The binder covers a mostly helical patch of a UBA domain-containing protein, where methionines, leucines and phenylalanines lie among charged and polar side chains, with short loops alongside. The binder is a nanobody (VHH), and it meets this surface with its three CDR loops and part of its framework.

Target sequence: MKALILSYLVACDHLCQLGYVMAEVEEALEMFQNCETKAEEFLHLLSQFNEMGFQQNTIKEVLLVHENHRERALEELMMRVA

Starting nanobody: EVQLLESGGGEVQPGGSLRLSCAASGFTFSNYVMSWYRQAPGKQREWVSTIFSDGETFYAESVKGRFTISRDNAKNTLYLQMSSLRAEDTAVYYCAKQASRDNPREGGVDSWGQGTLVTVKP

Predicted starting complex, target first:
């Protein structure tokens, strides 16, 4: 399965060139079964929602539940106003 | 000390328009994500709209196409242009300063304004 290992390394390289941290890239690719498109969507949304001041683990859970659907994830995060 | 002062609320007929303002002080306004929330009588506070420091905007589904959030970083002011107003838009509208990546908050909001009342007459 040399092709799977190579595609993983290429995906990691591409996402790191976009400015994401390697540890987060690896986690995202594992979460989305090496799908670079879904991992990139996840990393972008995670960064945006972190800038809004939400807790990182909460963001990750909400994004997974809503399958990276930005509007639904954002509405859920905003409803958690304590 | 963070201060957020909303203004521009009032009474309006259905289909009408209002422009809300929020004067901000006590922090570097241009560095923070800003939001509008609202709370109707007897209901939980709900998110309305968010604008990032770079100008990117997001809206709750209930207000898309009718409300426009904007900011003027030179004047430290957040705006909400409301149009096509409906009775269900009646609420106290709150300006909110979002927290940051370095100091997150449950619910994401660091500071609230006092609110401005918008009443859409039936």
């Amino acid at each position: 399965m040399k092709a799977l290992i190579l595609s993983y390394l290429v995906a990691c390289d591409h996402l790191c060139q976009l400015g994401y941290v390697m540890a987060e890239v690896e986690e995202a690719l594992e979460m989305f079964q090496n799908c670079e498109t879904k991992a990139e969507e996840f990393l972008h949304l995670l960064s945006q929602f972190n800038e809004m001041g939400f807790q990182q683990n909460t963001i990750k859970e909400v994004l997974l539940v809503h399958e990276n659907h930005r509007e639904r994830a954002l509405e859920e995060l905003m409803m958690r106003v304590a | 000390e963070v201060q957020l002062l909303e203004s521009g609320g009032g009474e309006v007929q259905p289909g009408g328009s209002l422009r809300l303002s929020c004067a901000a002080s006590g922090f570097t306004f241009s560095n923070y994500v800003m939001s509008w929330y609202r709370q109707a009588p007897g209901k939980q506070r709900e998110w309305v709209s968010t604008i990032f420091s770079d100008g990117e905007t997001f809206y709750a589904e209930s207000v898309k196409g009718r409300f426009t959030i904007s900011r003027d970083n030179a004047k430290n002011t957040l705006y909400l242009q409301m149009s096509s107003l409906r009775a269900e838009d009646t609420a106290v509208y709150y300006c909110a300063k979002q927290a940051s990546r370095d100091n997150p908050r449950e619910g994401g909001v660091d500071s609230w304004g006092q609110g401005t009342l918008v009443t859409v007459k039936p």

Residues are numbered sequentially along each chain, not by an antibody scheme. Every structure here, and every verdict on whether a change helps, hurts or maintains binding, is computed rather than measured.

At the outset, the binder's V33, T50, F52 and Q98 gather around target M52, while its W47 and F58 rest against target L74. CDR3 runs along the target from N50 to Q55. Each round makes replacements in the running best, which is initially this starting design.

## Round 1: E106I and G108R

What happens when CDR3 takes both E106I and G108R? The variant ranks far lower than the starting design. Originally, binder E106 only grazes target Q55, and G108 grazes target M52, G53 and F54. Arginine may be too large for the glycine's place, but the variant has no reliable pose, and neither replacement can be blamed alone.

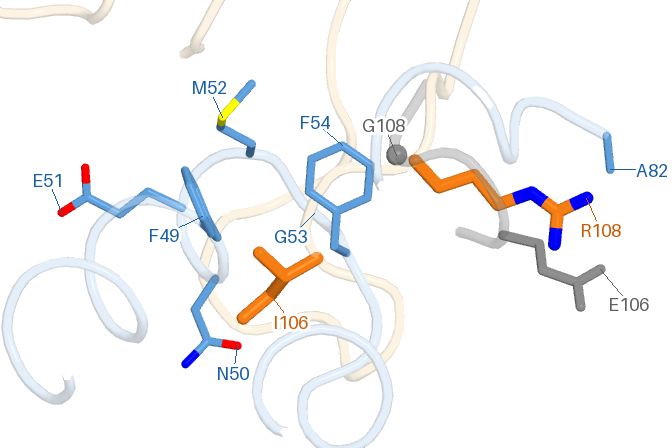
E106I and G108R are laid onto the earlier pose near target M52, G53 and F54, with old side chains gray, new ones orange and target residues blue. Only one of the repeated predictions is pictured each time, with dashes for its possible hydrogen bonds; only those that persist from model to model count as bonds in the text.

## Round 2: S35R and E56I

How does S35R in CDR1 fare alongside E56I in CDR2? The pair scores far below the running best. Binder E56 forms a hydrogen bond to target Q48 and a salt bridge with target R70, and isoleucine can make neither. Binder S35 just reaches target M78, so arginine could push charge against a greasy surface. Both explanations are tentative, since the variant cannot be placed confidently.

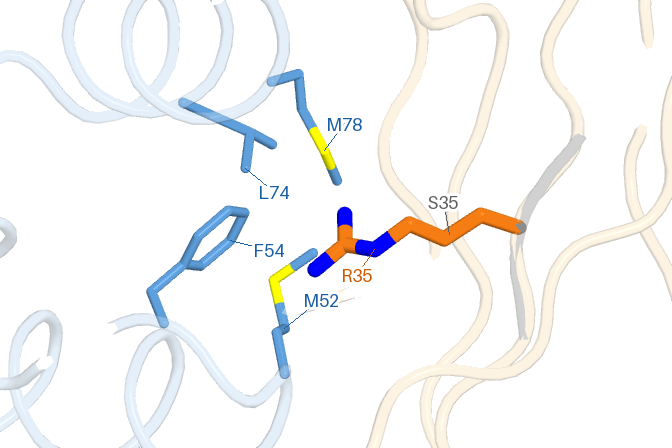
S35R is laid onto the earlier pose beside target M52, F54, L74 and M78.

## Round 3: Y59T and P104V

Do Y59T in CDR2 and P104V in CDR3 shift the ranking? The variant ranks about level and is not kept. Binder position 59 has no steady target contact with either side chain. V104 retains the proline's contact with target Q55 and adds target G53. Elsewhere, binder V33 leaves target E51 and binder Q98 loses its hydrogen bond, so gains and losses may cancel.

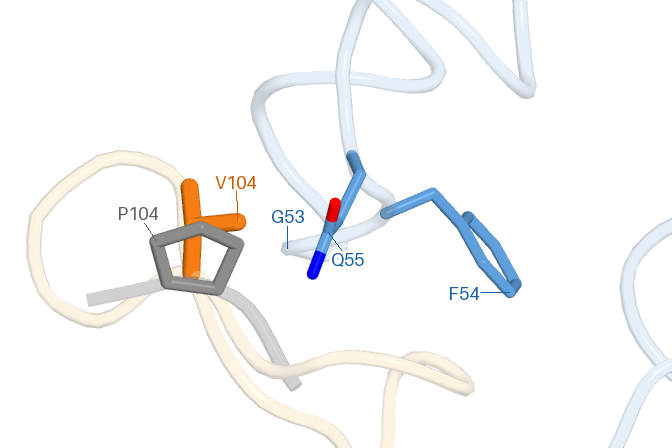
P104V is shown with target G53, F54 and Q55.

## Round 4: G107Y and G108Y

What if two CDR3 glycines become tyrosines, through G107Y and G108Y? This is predicted to diminish binding greatly. Both glycines skim the target, G107 near target F54, R80 and V81, and no dependable pose emerges without them. Glycine fits tight spaces and allows unusual backbone turns, either of which this loop may need.

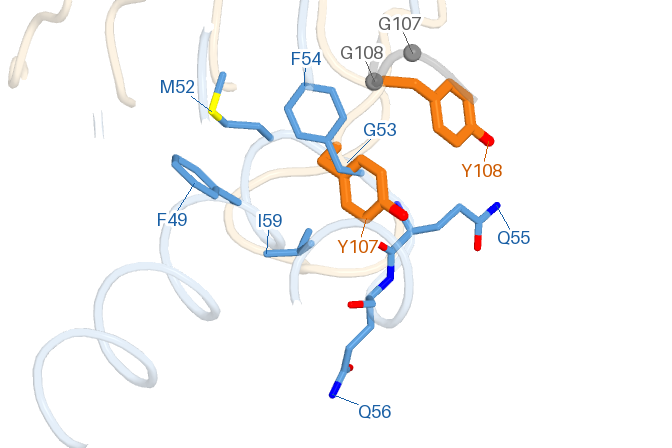
G107Y and G108Y are superimposed on the earlier pose near target M52, G53, F54 and Q55.

## Round 5: V33I and R101Y

Where does V33I in CDR1, paired with R101Y in CDR3, leave the design? It underperforms the running best in silico. Binder V33 sits against target E51 and M52, while R101 touches target N50 and shares a backbone hydrogen bond with it. An extra methyl group or a rigid ring might crowd these spots, but the new arrangement is too uncertain to tell.

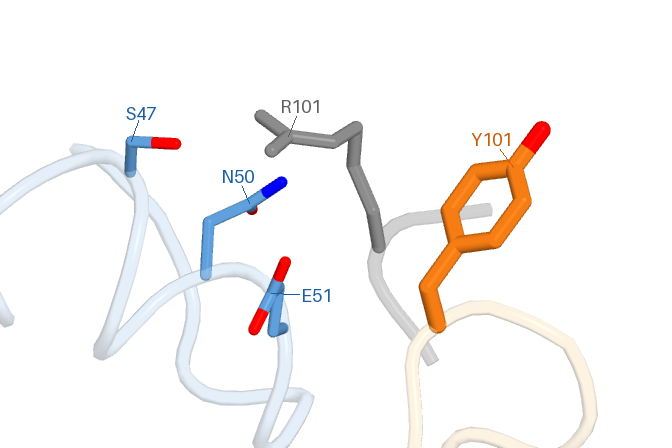
R101Y appears with target S47, N50 and E51.

## Round 6: F58R and R101S

What follows from F58R in CDR2 with R101S in CDR3? The variant ranks much lower. The ring of binder F58 lies on target R70 and L74, so arginine would bring a positive charge next to another. Serine would also offer less surface to target N50. Either could matter, and there is no trustworthy pose to consult.

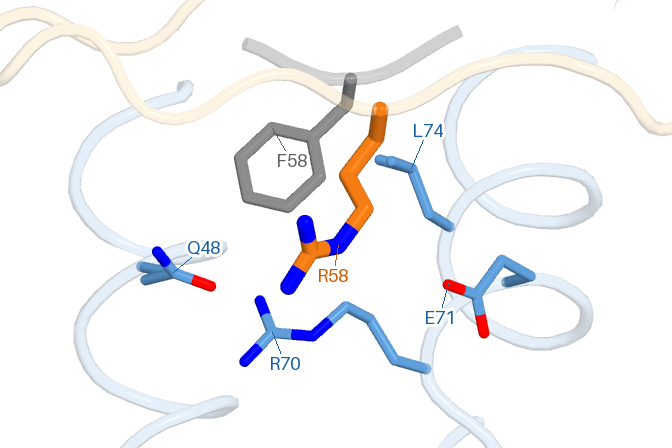
F58R is drawn with target Q48, R70, E71 and L74.

## Round 7: F52Y

How much difference does one hydroxyl make, added to CDR2 by F52Y? This single replacement is predicted to diminish binding. Binder F52 nestles against target Q48 and M52, whereas the tyrosine variant finds no convincing placement. The hydroxyl may lack room, or become buried without a hydrogen-bond partner.

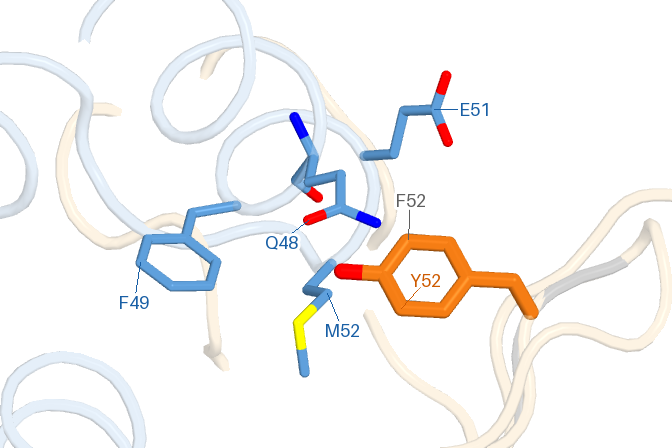
F52Y is laid onto the earlier pose among target Q48, F49, E51 and M52.

## Round 8: F58D and S100Y

How do F58D in CDR2 and S100Y in CDR3 compare with the running best? They score below it. Aspartate might seem a partner for target R70, but it gives up the ring covering target L74. Tyrosine adds bulk where binder S100 only brushes target N50, E51 and G53. The pose is uncertain, and the two effects cannot be separated.

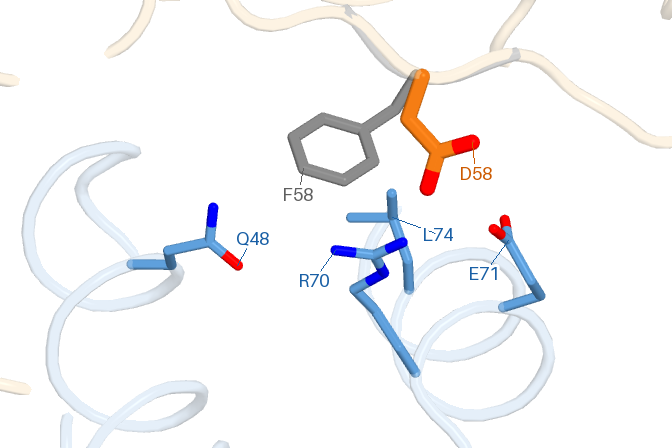
F58D is overlaid on the earlier pose with target Q48, R70, E71 and L74.

## Round 9: F52R and R105E

What comes of changing charges with F52R in CDR2 and R105E in CDR3? The variant ranks lower. Arginine replaces the binder's ring against target M52, plausibly a poor trade beside a nonpolar side chain. Binder R105 bonds to target G53 through its backbone, which glutamate could in principle preserve, though no reliable model shows whether it does.

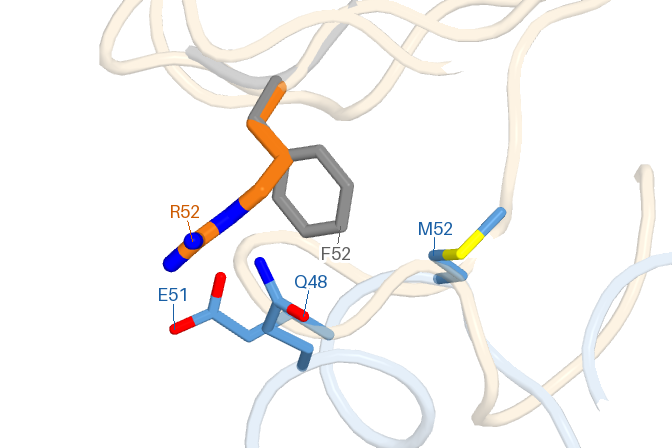
F52R is set on the earlier pose beside target Q48, E51 and M52.

## Round 10: E106I and G107N

How does E106I behave when its CDR3 companion is G107N? The pair heavily underperforms in silico. Both original residues touch the target only lightly, and the variant's placement is unresolved, so contacts do not explain the drop. Every variant so far lacking binder G107 or G108 falls sharply, hinting at a role in loop shape, although each carries two replacements.

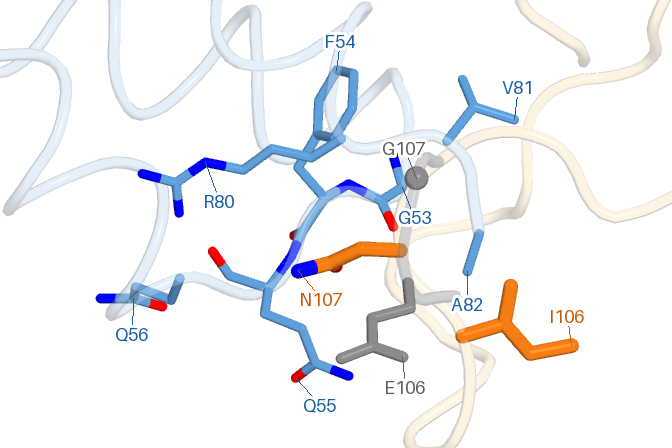
G107N and E106I are laid onto the earlier pose near target F54, Q55, R80 and V81.

## Round 11: Q98M

What does the nonpolar replacement Q98M do in CDR3? It leaves predicted binding about unchanged and is not carried forward. Methionine loses the glutamine's hydrogen bond to the backbone of target M52, but still touches that residue and reaches target M78. Binder A99 gains a backbone hydrogen bond with target M52, perhaps helping to even the exchange.

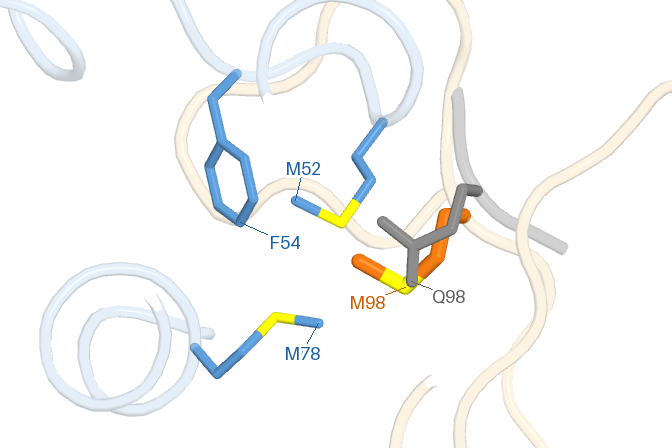
Q98M is shown with target M52, F54 and M78.

## Round 12: D54N and Q98S

And if CDR3 takes Q98S while CDR2 takes D54N? The variant scores above the starting design and becomes the running best. Binder N54 lightly touches target Q48, where aspartate had no steady contact. S98 stays against target M52 without the glutamine's hydrogen bond. Binder F52 now reaches target F49, while binder R101 loses its backbone bond to target N50. Less bulk and less negative charge may let CDR2 settle closer, but the credit belongs to the pair.

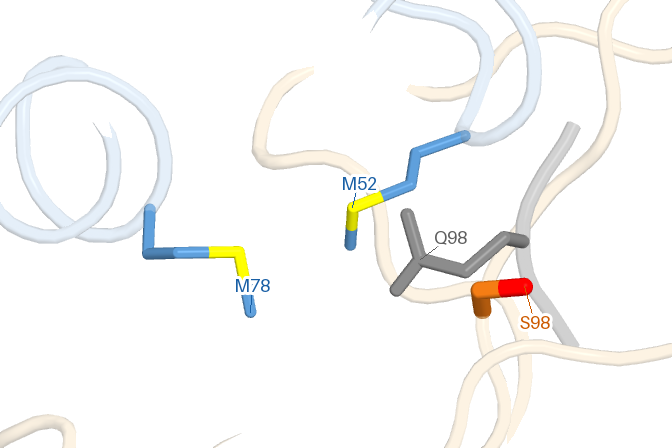
Q98S appears beside target M52 and M78.

## Round 13: D102G

Does removing a CDR3 side chain with D102G matter? It is predicted to diminish binding, so the aspartate stays. Neither residue makes steady contact with the target, which leaves the interface without an explanation. Glycine may make this part of the loop too flexible.

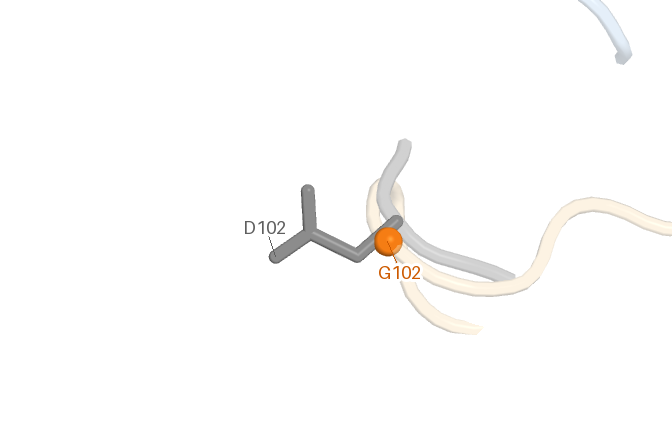
D102G is shown with the old binder laid onto the new pose and no target residue close enough to draw.

## Round 14: R101P

What is the effect of proline in CDR3, introduced by R101P? It outperforms the running best in silico and is kept. By now, binder R101 merely brushes target N50, E51 and G53, whereas proline rests against target N50 and E51. Its compact ring may fit more closely and steady the loop. Proline cannot donate a backbone hydrogen bond, but this position's bond is already gone.

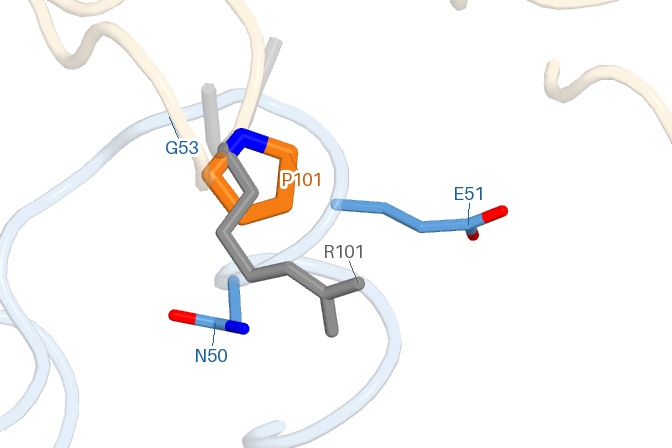
R101P is drawn with target N50, E51 and G53.

## Round 15: F58Y

How does CDR2 respond to F58Y, which keeps the aromatic ring? The variant scores far below the running best and is dropped. Binder F58 is by now surrounded by target L45, Q48, F49, R70, E71 and L74. Tyrosine instead contacts target M52 and L74. Binder T57 loses its backbone hydrogen bond to target R70, and framework Y37 picks up target A82. The pocket seems unable to house the hydroxyl, shifting the binder.

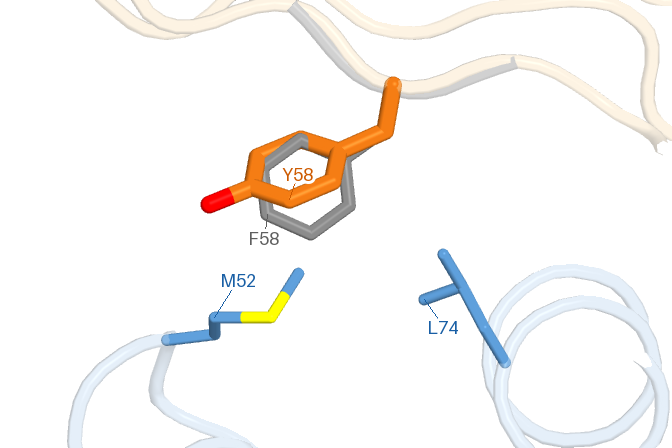
F58Y is shown near target M52 and L74, with the old binder laid onto the new pose.

## Round 16: S53R and T57L

What do S53R and T57L, both in CDR2, bring? Together they are predicted to boost binding, and both are kept. Binder S53 scarcely reaches target E51, but the longer, positive arginine forms a salt bridge with it. L57 preserves the backbone hydrogen bond to target R70, while binder F58 loses contact with target Q48. The salt bridge is a plausible contributor, though neither replacement is tested alone.

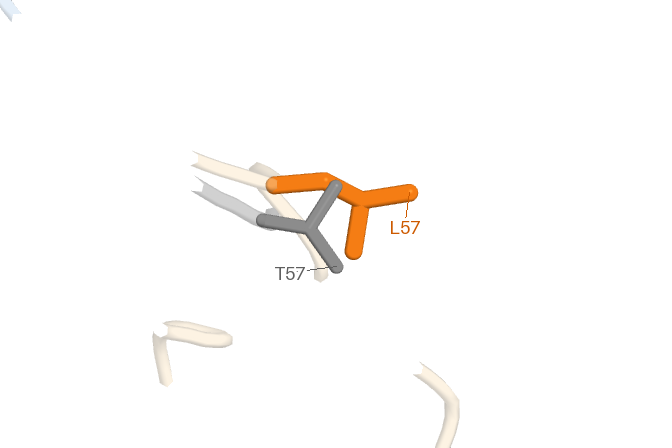
T57L is shown with no target residue near enough to draw.

## What the target wants

The overall best design carries S53R, D54N, T57L, Q98S and R101P, and it ranks far higher than the start, with a confidently modelled interface.

Final nanobody: EVQLLESGGGEVQPGGSLRLSCAASGFTFSNYVMSWYRQAPGKQREWVSTIFRNGELFYAESVKGRFTISRDNAKNTLYLQMSSLRAEDTAVYYCAKSASPDNPREGGVDSWGQGTLVTVKP

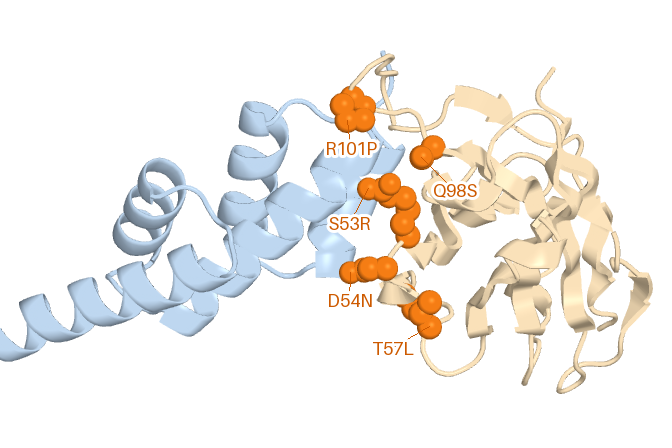
The whole final complex shows the target in pale blue and the binder in pale orange, with side chains that differ from the start as orange spheres.

The predictions favor a nonpolar core. Binder F52 and F58 both meet target F49 and L74, framework Y37 and W47 cover target M78, and binder V33, F52 and the small S98 surround target M52. Phenylalanine is preferred at binder positions 52 and 58, where even tyrosine ranks lower.

Around that core, they favor matched polar partners: binder R53 with target E51, binder K64 with target E71, binder N54 with target Q48, and binder E56 with target H44 and Q48. Binder position 57 holds target R70 through its backbone.

In CDR3, they favor proline at 101 and aspartate over glycine at 102. Paired replacements also suggest, less firmly, avoiding charges in place of the two phenylalanines and larger residues in place of binder G107 and G108.